Designing a minibinder against PurS

How can a small helical protein grip a surface that mixes greasy side chains, charged groups and loops with exposed backbone? It must cover the nonpolar parts without stranding polar atoms away from water. That is the problem posed here by PurS, a subunit of bacterial phosphoribosylformylglycinamidine synthase.

Target sequence: MQFACEIIISPRSDILDPEGDAIGRSLARLNFSGASEVRVGKYMTLQVEADSAEQARERVGEMCKALLVNPITEDYEVSVNQL

Starting binder, 94 residues: GESFEERLERIYSEIIAVVERKGEEFGLEAQAEKDRYHLRRQLDSLLRVGALDPEAGERYLAKARAQLDELEEVDSPEELEAAVRRHLASLARR

Predicted starting complex, target first:
Amino acid sequence: MQFACEIIISPRSDILDPEGDAIGRSLARLNFSGASEVRVGKYMTLQVEADSAEQARERVGEMCKALLVNPITEDYEVSVNQL
Amino acid sequence: GESFEERLERIYSEIIAVVERKGEEFGLEAQAEKDRYHLRRQLDSLLRVGALDPEAGERYLAKARAQLDELEEVDSPEELEAAVRRHLASLARR
Repeated sequence: MQFACEIIISPRSDILDPEGDAIGRSLARLNFSGASEVRVGKYMTLQVEADSAEQARERVGEMCKALLVNPITEDYEVSVNQL
Repeated sequence: GESFEERLERIYSEIIAVVERKGEEFGLEAQAEKDRYHLRRQLDSLLRVGALDPEAGERYLAKARAQLDELEEVDSPEELEAAVRRHLASLARR
């Protein structure tokens, strides 16, 4: 079975995100003073062949640990939908 | 002169080259490929930092240059892995 997988990768909540910080400062300079805690992540999609949604999620989790996600600085969320 | 983007891209190309060369020397090619991937992602992030906040960009560029010097001095696979880990964490910690 084929599954459409989505991965949201974001900086961990307990660390700095320099890009988010720089964006926040730019927004303040442009008079958007109500914005704070800007965080910048990555959104990825891929298709995975698996026997179940649970197995697809596990395989994507392995890909995240092996390559896609920096475990020192990032968290990730995976969702799968059968095609 | 050379733009901030060109300077940062050059430094990161040098960091990646050192990591790949020493990774091959130490039998860590798979880890070096993973490290190259994350180093390129870090480069993309810092290019945006520099575009939005040039002073912050210059600080991170200087840090990357210092980290390159550290990487060139490593003599073992354990030292390489530790040095890359420190470099990849450097944006996230003060």

Every structure and binding outcome here is a computed prediction, with no laboratory measurement behind it. Each design is built from the best one so far, called the reference, and compared with it. Residues belong to the binder unless marked as the target's.

Problem 1. What follows from aspartate in place of Arg85, in helix 4? Solution. The swap is predicted to be helpful, and this design becomes the reference. Both side chains pack against target Ile72, so the contacts leave the gain unexplained, though the shorter length or reversed charge may matter.

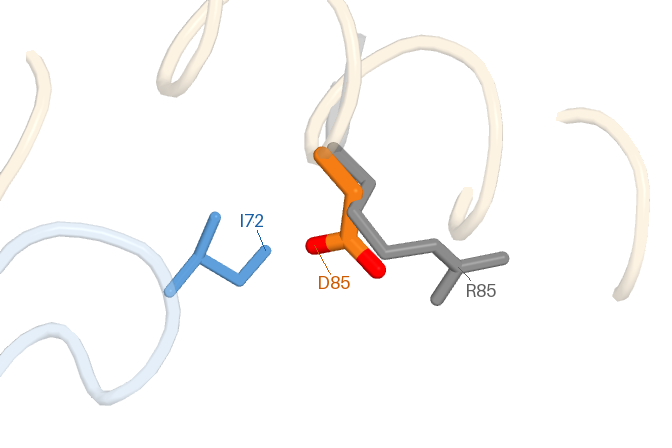
Aspartate in place of Arg85 near target Ile72, with the old side chain gray, the new one orange and target residues blue. The close-ups each come from a single predicted structure, whose polar contacts are dashed; a bond that most other predictions lack is treated as absent in the text.

Problem 2. How does glutamine in place of Lys34, in helix 2, fare? Solution. It is inferior by the score and is dropped. Lysine hydrogen-bonds to the backbone of target Lys65 and rests against target Ala66. With neutral glutamine the complex cannot be placed reliably, so its contacts are unknown.

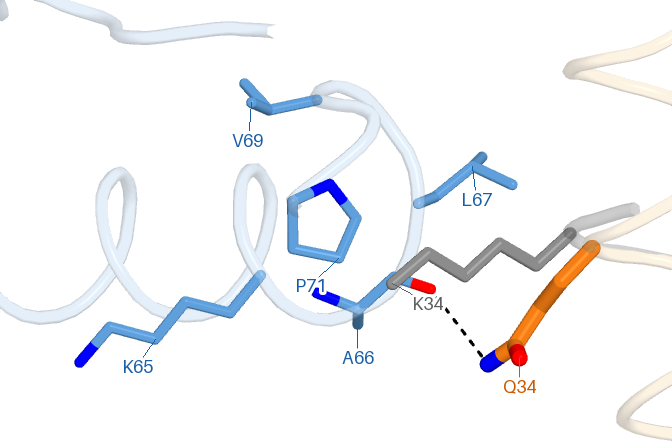
Glutamine in place of Lys34, with target Lys65, Ala66 and Leu67.

Problem 3. What does aspartate in place of Tyr37, in helix 2, do? Solution. Predicted affinity falls sharply, and tyrosine stays. Its ring lies against target Leu67 and Leu68. The aspartate design yields no trustworthy arrangement, but a small charged group is presumably poor cover for leucines.

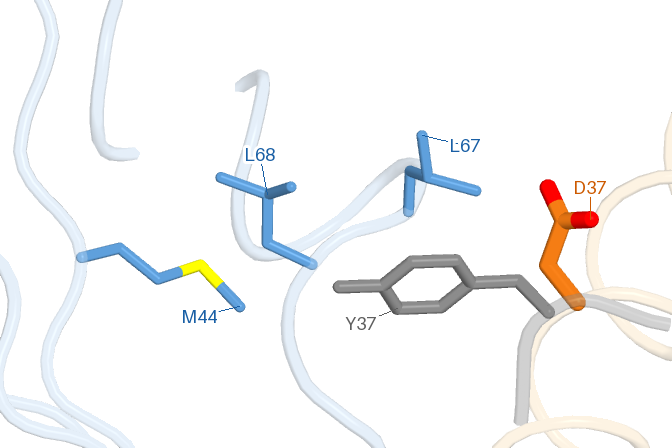
Aspartate in place of Tyr37, with target Met44, Leu67 and Leu68.

Problem 4. What comes of isoleucine in place of Val18, in helix 1, with serine in place of Gln42, in helix 2? Solution. The pair is superior by the score, and both swaps enter the reference. Neither position holds a steady contact with the target, before or after. The effect may work through the binder's own fold, and neither swap can be credited alone.

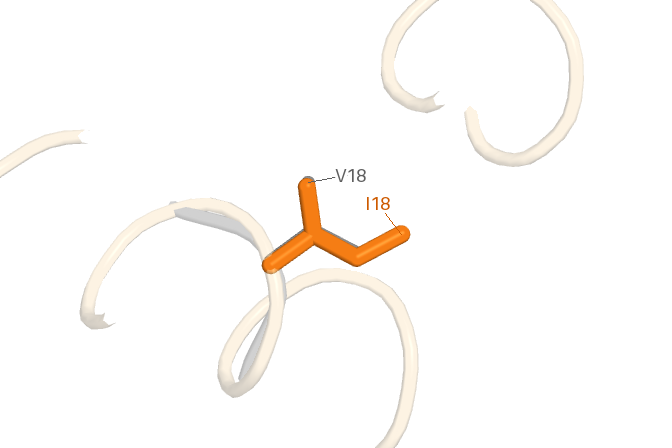
Isoleucine in place of Val18, with no target residue near enough to draw.

Problem 5. What about isoleucine in place of Lys34, together with tyrosine in place of Arg93, in the tail? Solution. This is predicted to weaken binding greatly, so neither is kept. Isoleucine packs on target Leu67 but cannot make lysine's hydrogen bond. Tyrosine settles against target Ile15, whereas arginine only grazes target Leu16, and Arg41 picks up a hydrogen bond to the backbone of target Leu68. Losing lysine is a plausible cause, but the swaps are not separated.

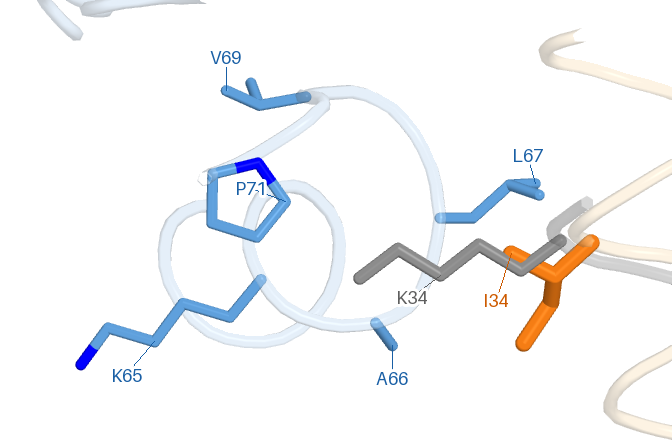
Isoleucine in place of Lys34, with target Lys65, Ala66 and Leu67.

Problem 6. How does serine in place of Tyr37 compare? Solution. It is far inferior by the score and is discarded. Serine scarcely reaches target Leu67 and leaves target Leu68, while His38 loses its packing on target Val69. Arg41 gains a hydrogen bond to the backbone of target Leu68, which does not compensate. Since aspartate and serine both fare badly, the position probably needs a broad nonpolar face.

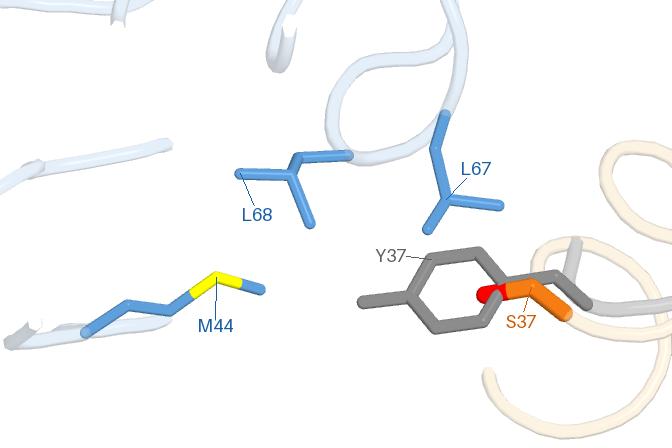
Serine in place of Tyr37, with target Met44, Leu67 and Leu68.

Problem 7. What happens with glutamate in place of Lys34? Solution. The swap is predicted to be very harmful, and lysine remains. Glutamate only brushes target Ala66 and Leu67, and the hydrogen bond to target Lys65 disappears, although Arg41 again bonds to the backbone of target Leu68. Lysine's ammonium group can donate to a backbone carbonyl, which a carboxylate cannot.

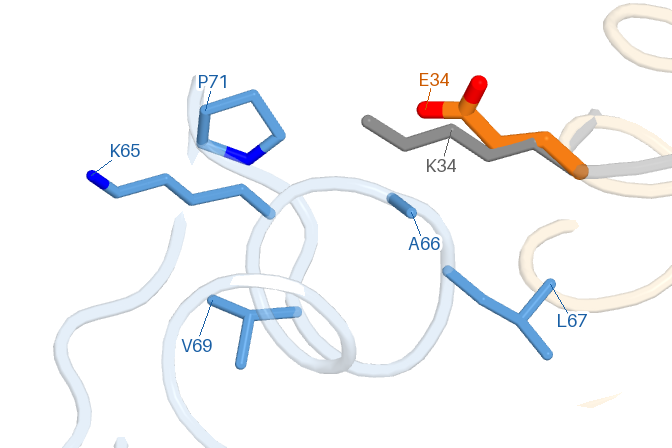
Glutamate in place of Lys34, with target Lys65, Ala66 and Leu67.

Problem 8. What results from phenylalanine in place of Leu88, in helix 4? Solution. Predicted affinity rises sharply, making this the new reference. Leucine hardly meets target Asn70 and Thr73, whereas phenylalanine packs against target Asn70 and Ile72. The larger, flat ring seems to fill space beside this loop that leucine leaves open.

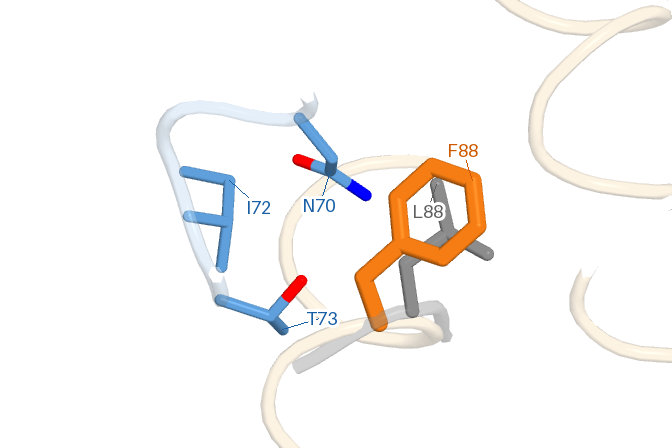
Phenylalanine in place of Leu88, with target Asn70, Ile72 and Thr73.

Problem 9. How does tryptophan in place of Asp85 perform? Solution. It is predicted to weaken binding, so aspartate is retained. Tryptophan packs on target Ile72 just as aspartate and arginine do. The contacts do not explain the order, but the smallest and only acidic residue of the three does best.

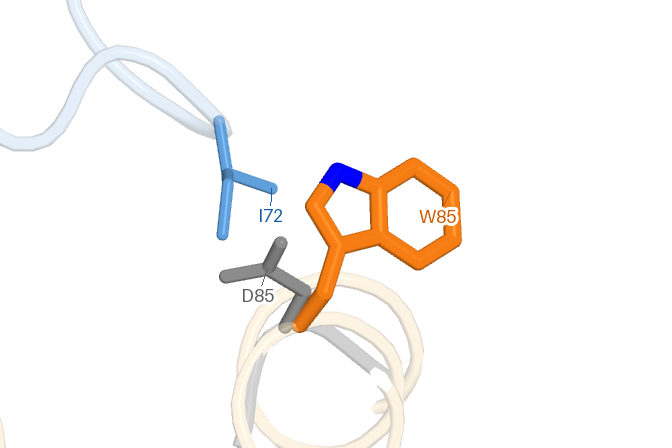
Tryptophan in place of Asp85, with target Ile72.

Problem 10. What is the effect of phenylalanine in place of Leu52, in helix 2? Solution. The design is inferior by the score, and leucine stays. Either residue packs on target Ala22 and Ile23 and hydrogen-bonds through its backbone to target Arg29. With the same partners, the cause is unclear; the rigid ring may fit this helix surface less well.

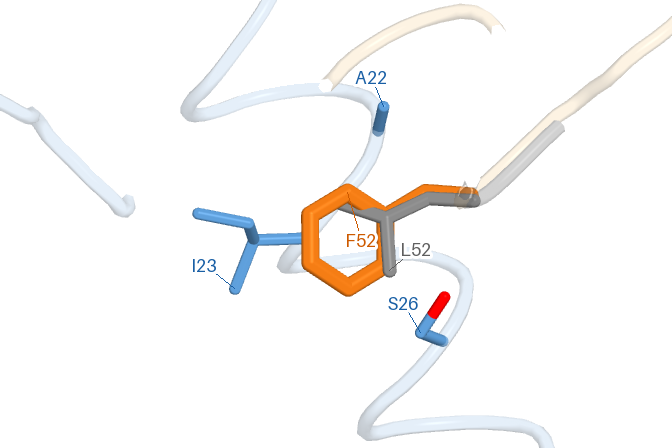
Phenylalanine in place of Leu52, with target Ala22, Ile23 and Ser26.

Problem 11. What follows from asparagine in place of His38, in helix 2? Solution. Predicted affinity falls steeply, and the swap is rejected. Histidine hydrogen-bonds to the backbone of target Leu67 and packs on target Val69 and Asn70. Asparagine keeps only the Asn70 contact. New hydrogen bonds from Lys34 and Arg41, to the backbones of target Val69 and Leu68 respectively, do not make up the loss. The ring's reach and shape probably count alongside its polarity.

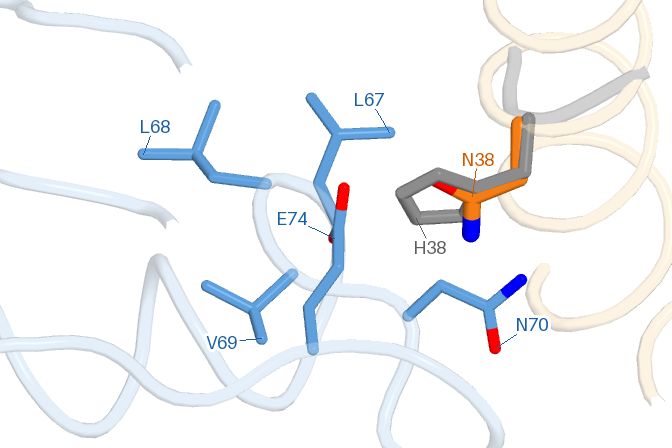
Asparagine in place of His38, with target Leu67, Val69 and Asn70.

Problem 12. How does glutamate in place of Lys34 fare now that Phe88 is present? Solution. It is again predicted to be very harmful and is not kept. Lysine here bonds to the backbone of target Lys65 and packs on target Ala66 and Leu67; glutamate merely skims these and target Pro71. Every replacement tried removes the positive charge, which likely suits backbone carbonyls at the end of a target helix.

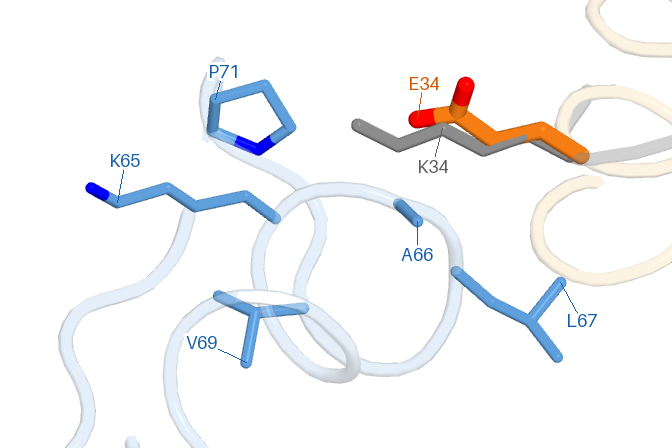
Glutamate in place of Lys34, with target Lys65, Ala66, Leu67 and Pro71.

Problem 13. What comes of methionine in place of Leu43, in helix 2, with leucine in place of Lys63, in helix 3? Solution. Together they are predicted to be harmless but no real help, and the reference stands. Neither position engages the target steadily in either design, consistent with the level result.

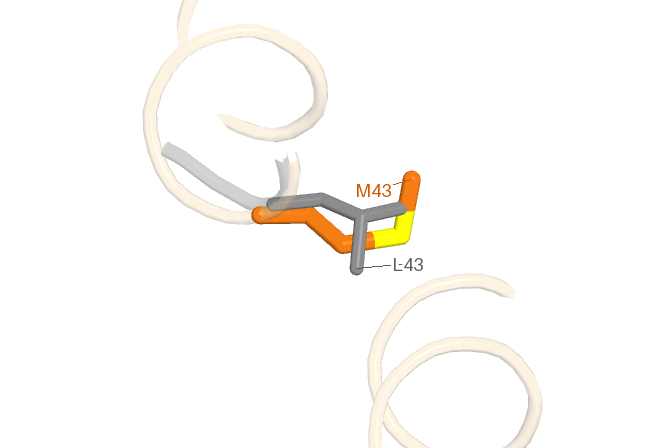
Methionine in place of Leu43, with no target residue near enough to draw.

Problem 14. What does tryptophan in place of Leu46, in helix 2, do? Solution. It is predicted to weaken binding severely and is dropped. Tryptophan packs on target Pro18, which leucine only grazes. However, Tyr60 loses its own contact with that proline, and Ala92 loses a backbone-to-backbone hydrogen bond with target Leu16. The bulky ring apparently crowds out existing contacts.

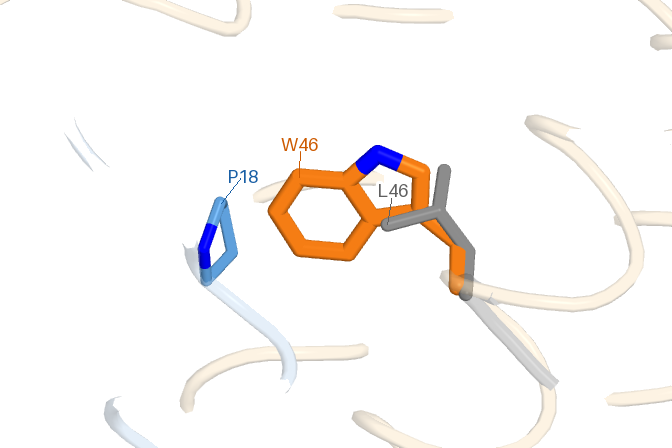
Tryptophan in place of Leu46, with target Pro18.

Problem 15. What about isoleucine in place of Arg41, in helix 2, with tyrosine in place of Ala89, in helix 4? Solution. The pair is predicted to be harmful, so both are left behind. Arginine's salt bridge to target Glu74 vanishes, and isoleucine scarcely reaches target Lys42. Tyrosine turns a marginal contact with target Ile72 into packing, and Lys34 gains a hydrogen bond to the backbone of target Val69. The lost salt bridge may outweigh these, though neither swap is tested alone.

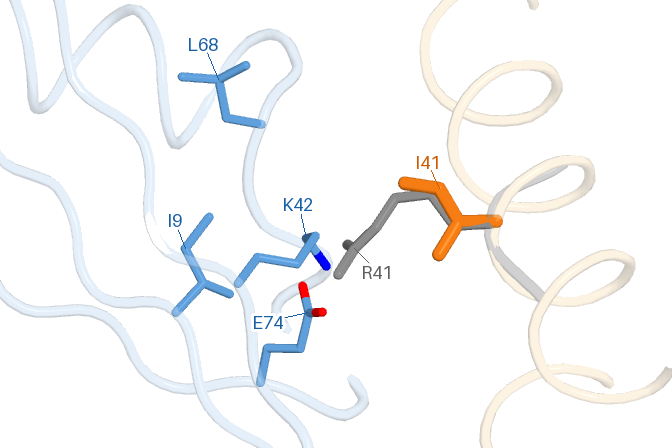
Isoleucine in place of Arg41, with target Lys42, Leu68 and Glu74.

Problem 16. How does tryptophan in place of Tyr60, in helix 3, compare? Solution. By the score it is far inferior, and tyrosine stays. Tryptophan keeps the packing on target Pro18 and adds target Leu16. These contacts do not account for the drop, though the larger ring may be hard to accommodate.

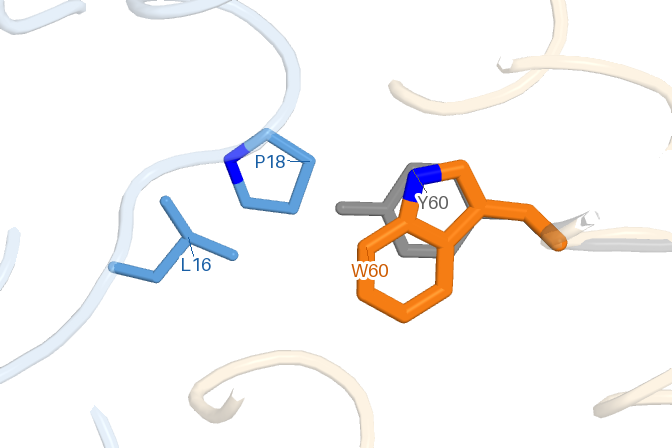
Tryptophan in place of Tyr60, with target Leu16 and Pro18.

Problem 17. What happens with asparagine in place of Phe88? Solution. Predicted affinity falls a long way, so phenylalanine is retained. Asparagine still meets target Ile72 but no longer packs on target Asn70. Together with the leucine result, this suggests that a large ring is what spans both residues.

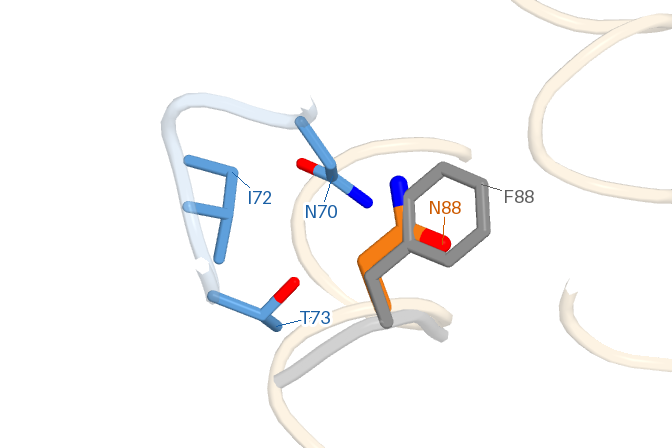
Asparagine in place of Phe88, with target Asn70, Ile72 and Thr73.

Problem 18. What results from leucine in place of Tyr60? Solution. The swap is predicted to be roughly neutral, and the reference is unchanged. Leucine also packs on target Pro18, although Val49 loses touch with target Ala22. A moderate nonpolar surface seems sufficient here, without tyrosine's hydroxyl or tryptophan's bulk.

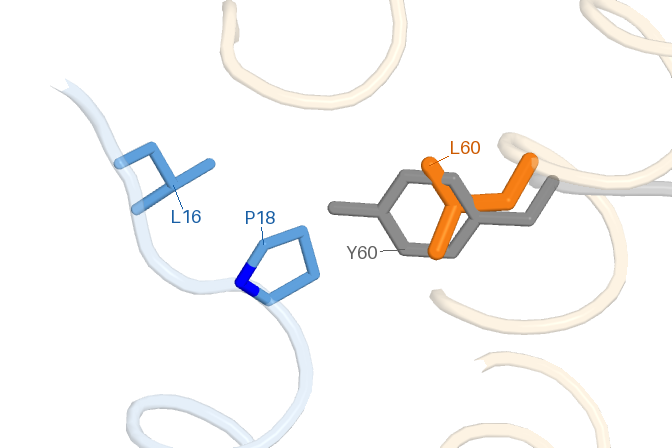
Leucine in place of Tyr60, with target Leu16 and Pro18.

Problem 19. What follows from arginine in place of Leu91, in helix 4, with lysine in place of Arg94, in the tail? Solution. The pair is predicted to be very harmful and is not adopted. Position 91 lightly touches target Leu16 and Pro18 either way, while position 94 shifts its faint contact from target Leu16 to Ser13. Such small changes explain little. A charge beside nonpolar residues could be costly, but neither swap is isolated.

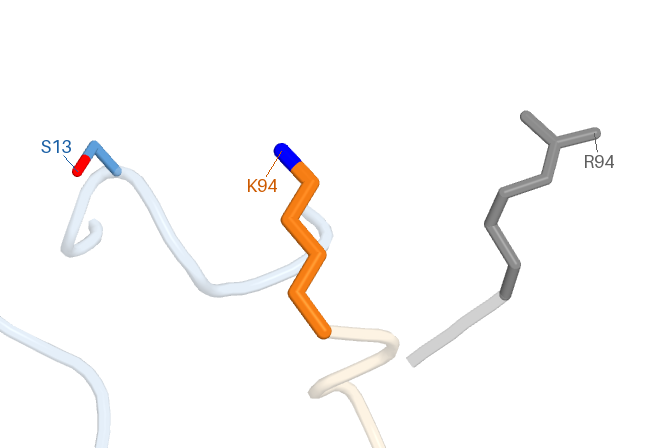
Lysine in place of Arg94, with target Ser13 and the old binder laid onto the new pose.

The best design overall is that of Problem 8, carrying Ile18, Ser42, Asp85 and Phe88. It is far superior to the start by the score, and its interface is predicted with confidence.

Final binder: GESFEERLERIYSEIIAIVERKGEEFGLEAQAEKDRYHLRRSLDSLLRVGALDPEAGERYLAKARAQLDELEEVDSPEELEAAVDRHFASLARR

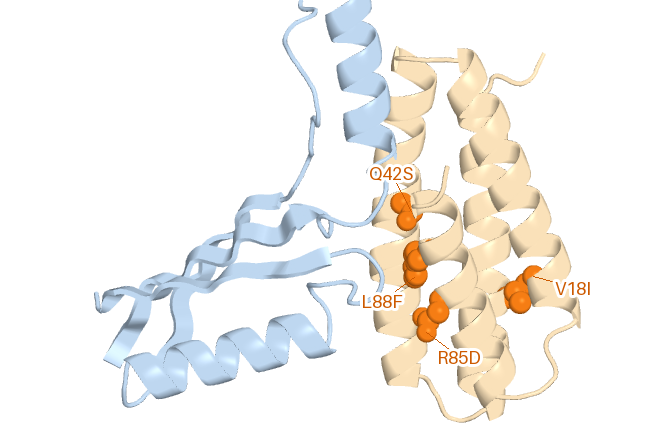
The final complex, with the target pale blue, the binder pale orange and side chains that differ from the start as orange spheres.

What does this target want from a binder? Along the target's stretch from Lys65 to Ile72, the predictions favor Lys34 and His38 as hydrogen-bond donors to the backbone, a broad ring at 37 over the leucines, and phenylalanine at 88 against target Asn70 and Ile72. At 85, aspartate is preferred to arginine or tryptophan.

On the target helix from Pro18 to Arg29, the models favor moderate nonpolar side chains: leucine at 46 and 52, and tyrosine or leucine at 60. Other modelled contacts are not tested singly: Arg41 with target Glu74, Ser45 and Arg48 with target Glu19, Val49 with target Pro18, Glu19 and Ala22, and Ala92 with target Ile15 and Leu16.

The predictions argue against replacing Lys34, putting small polar residues at 37, 38 or 88, and crowding target Pro18 with tryptophan. Added bulk is favored at 88, where it appears to fill a gap, but an extra contact alone does not ensure better predicted binding.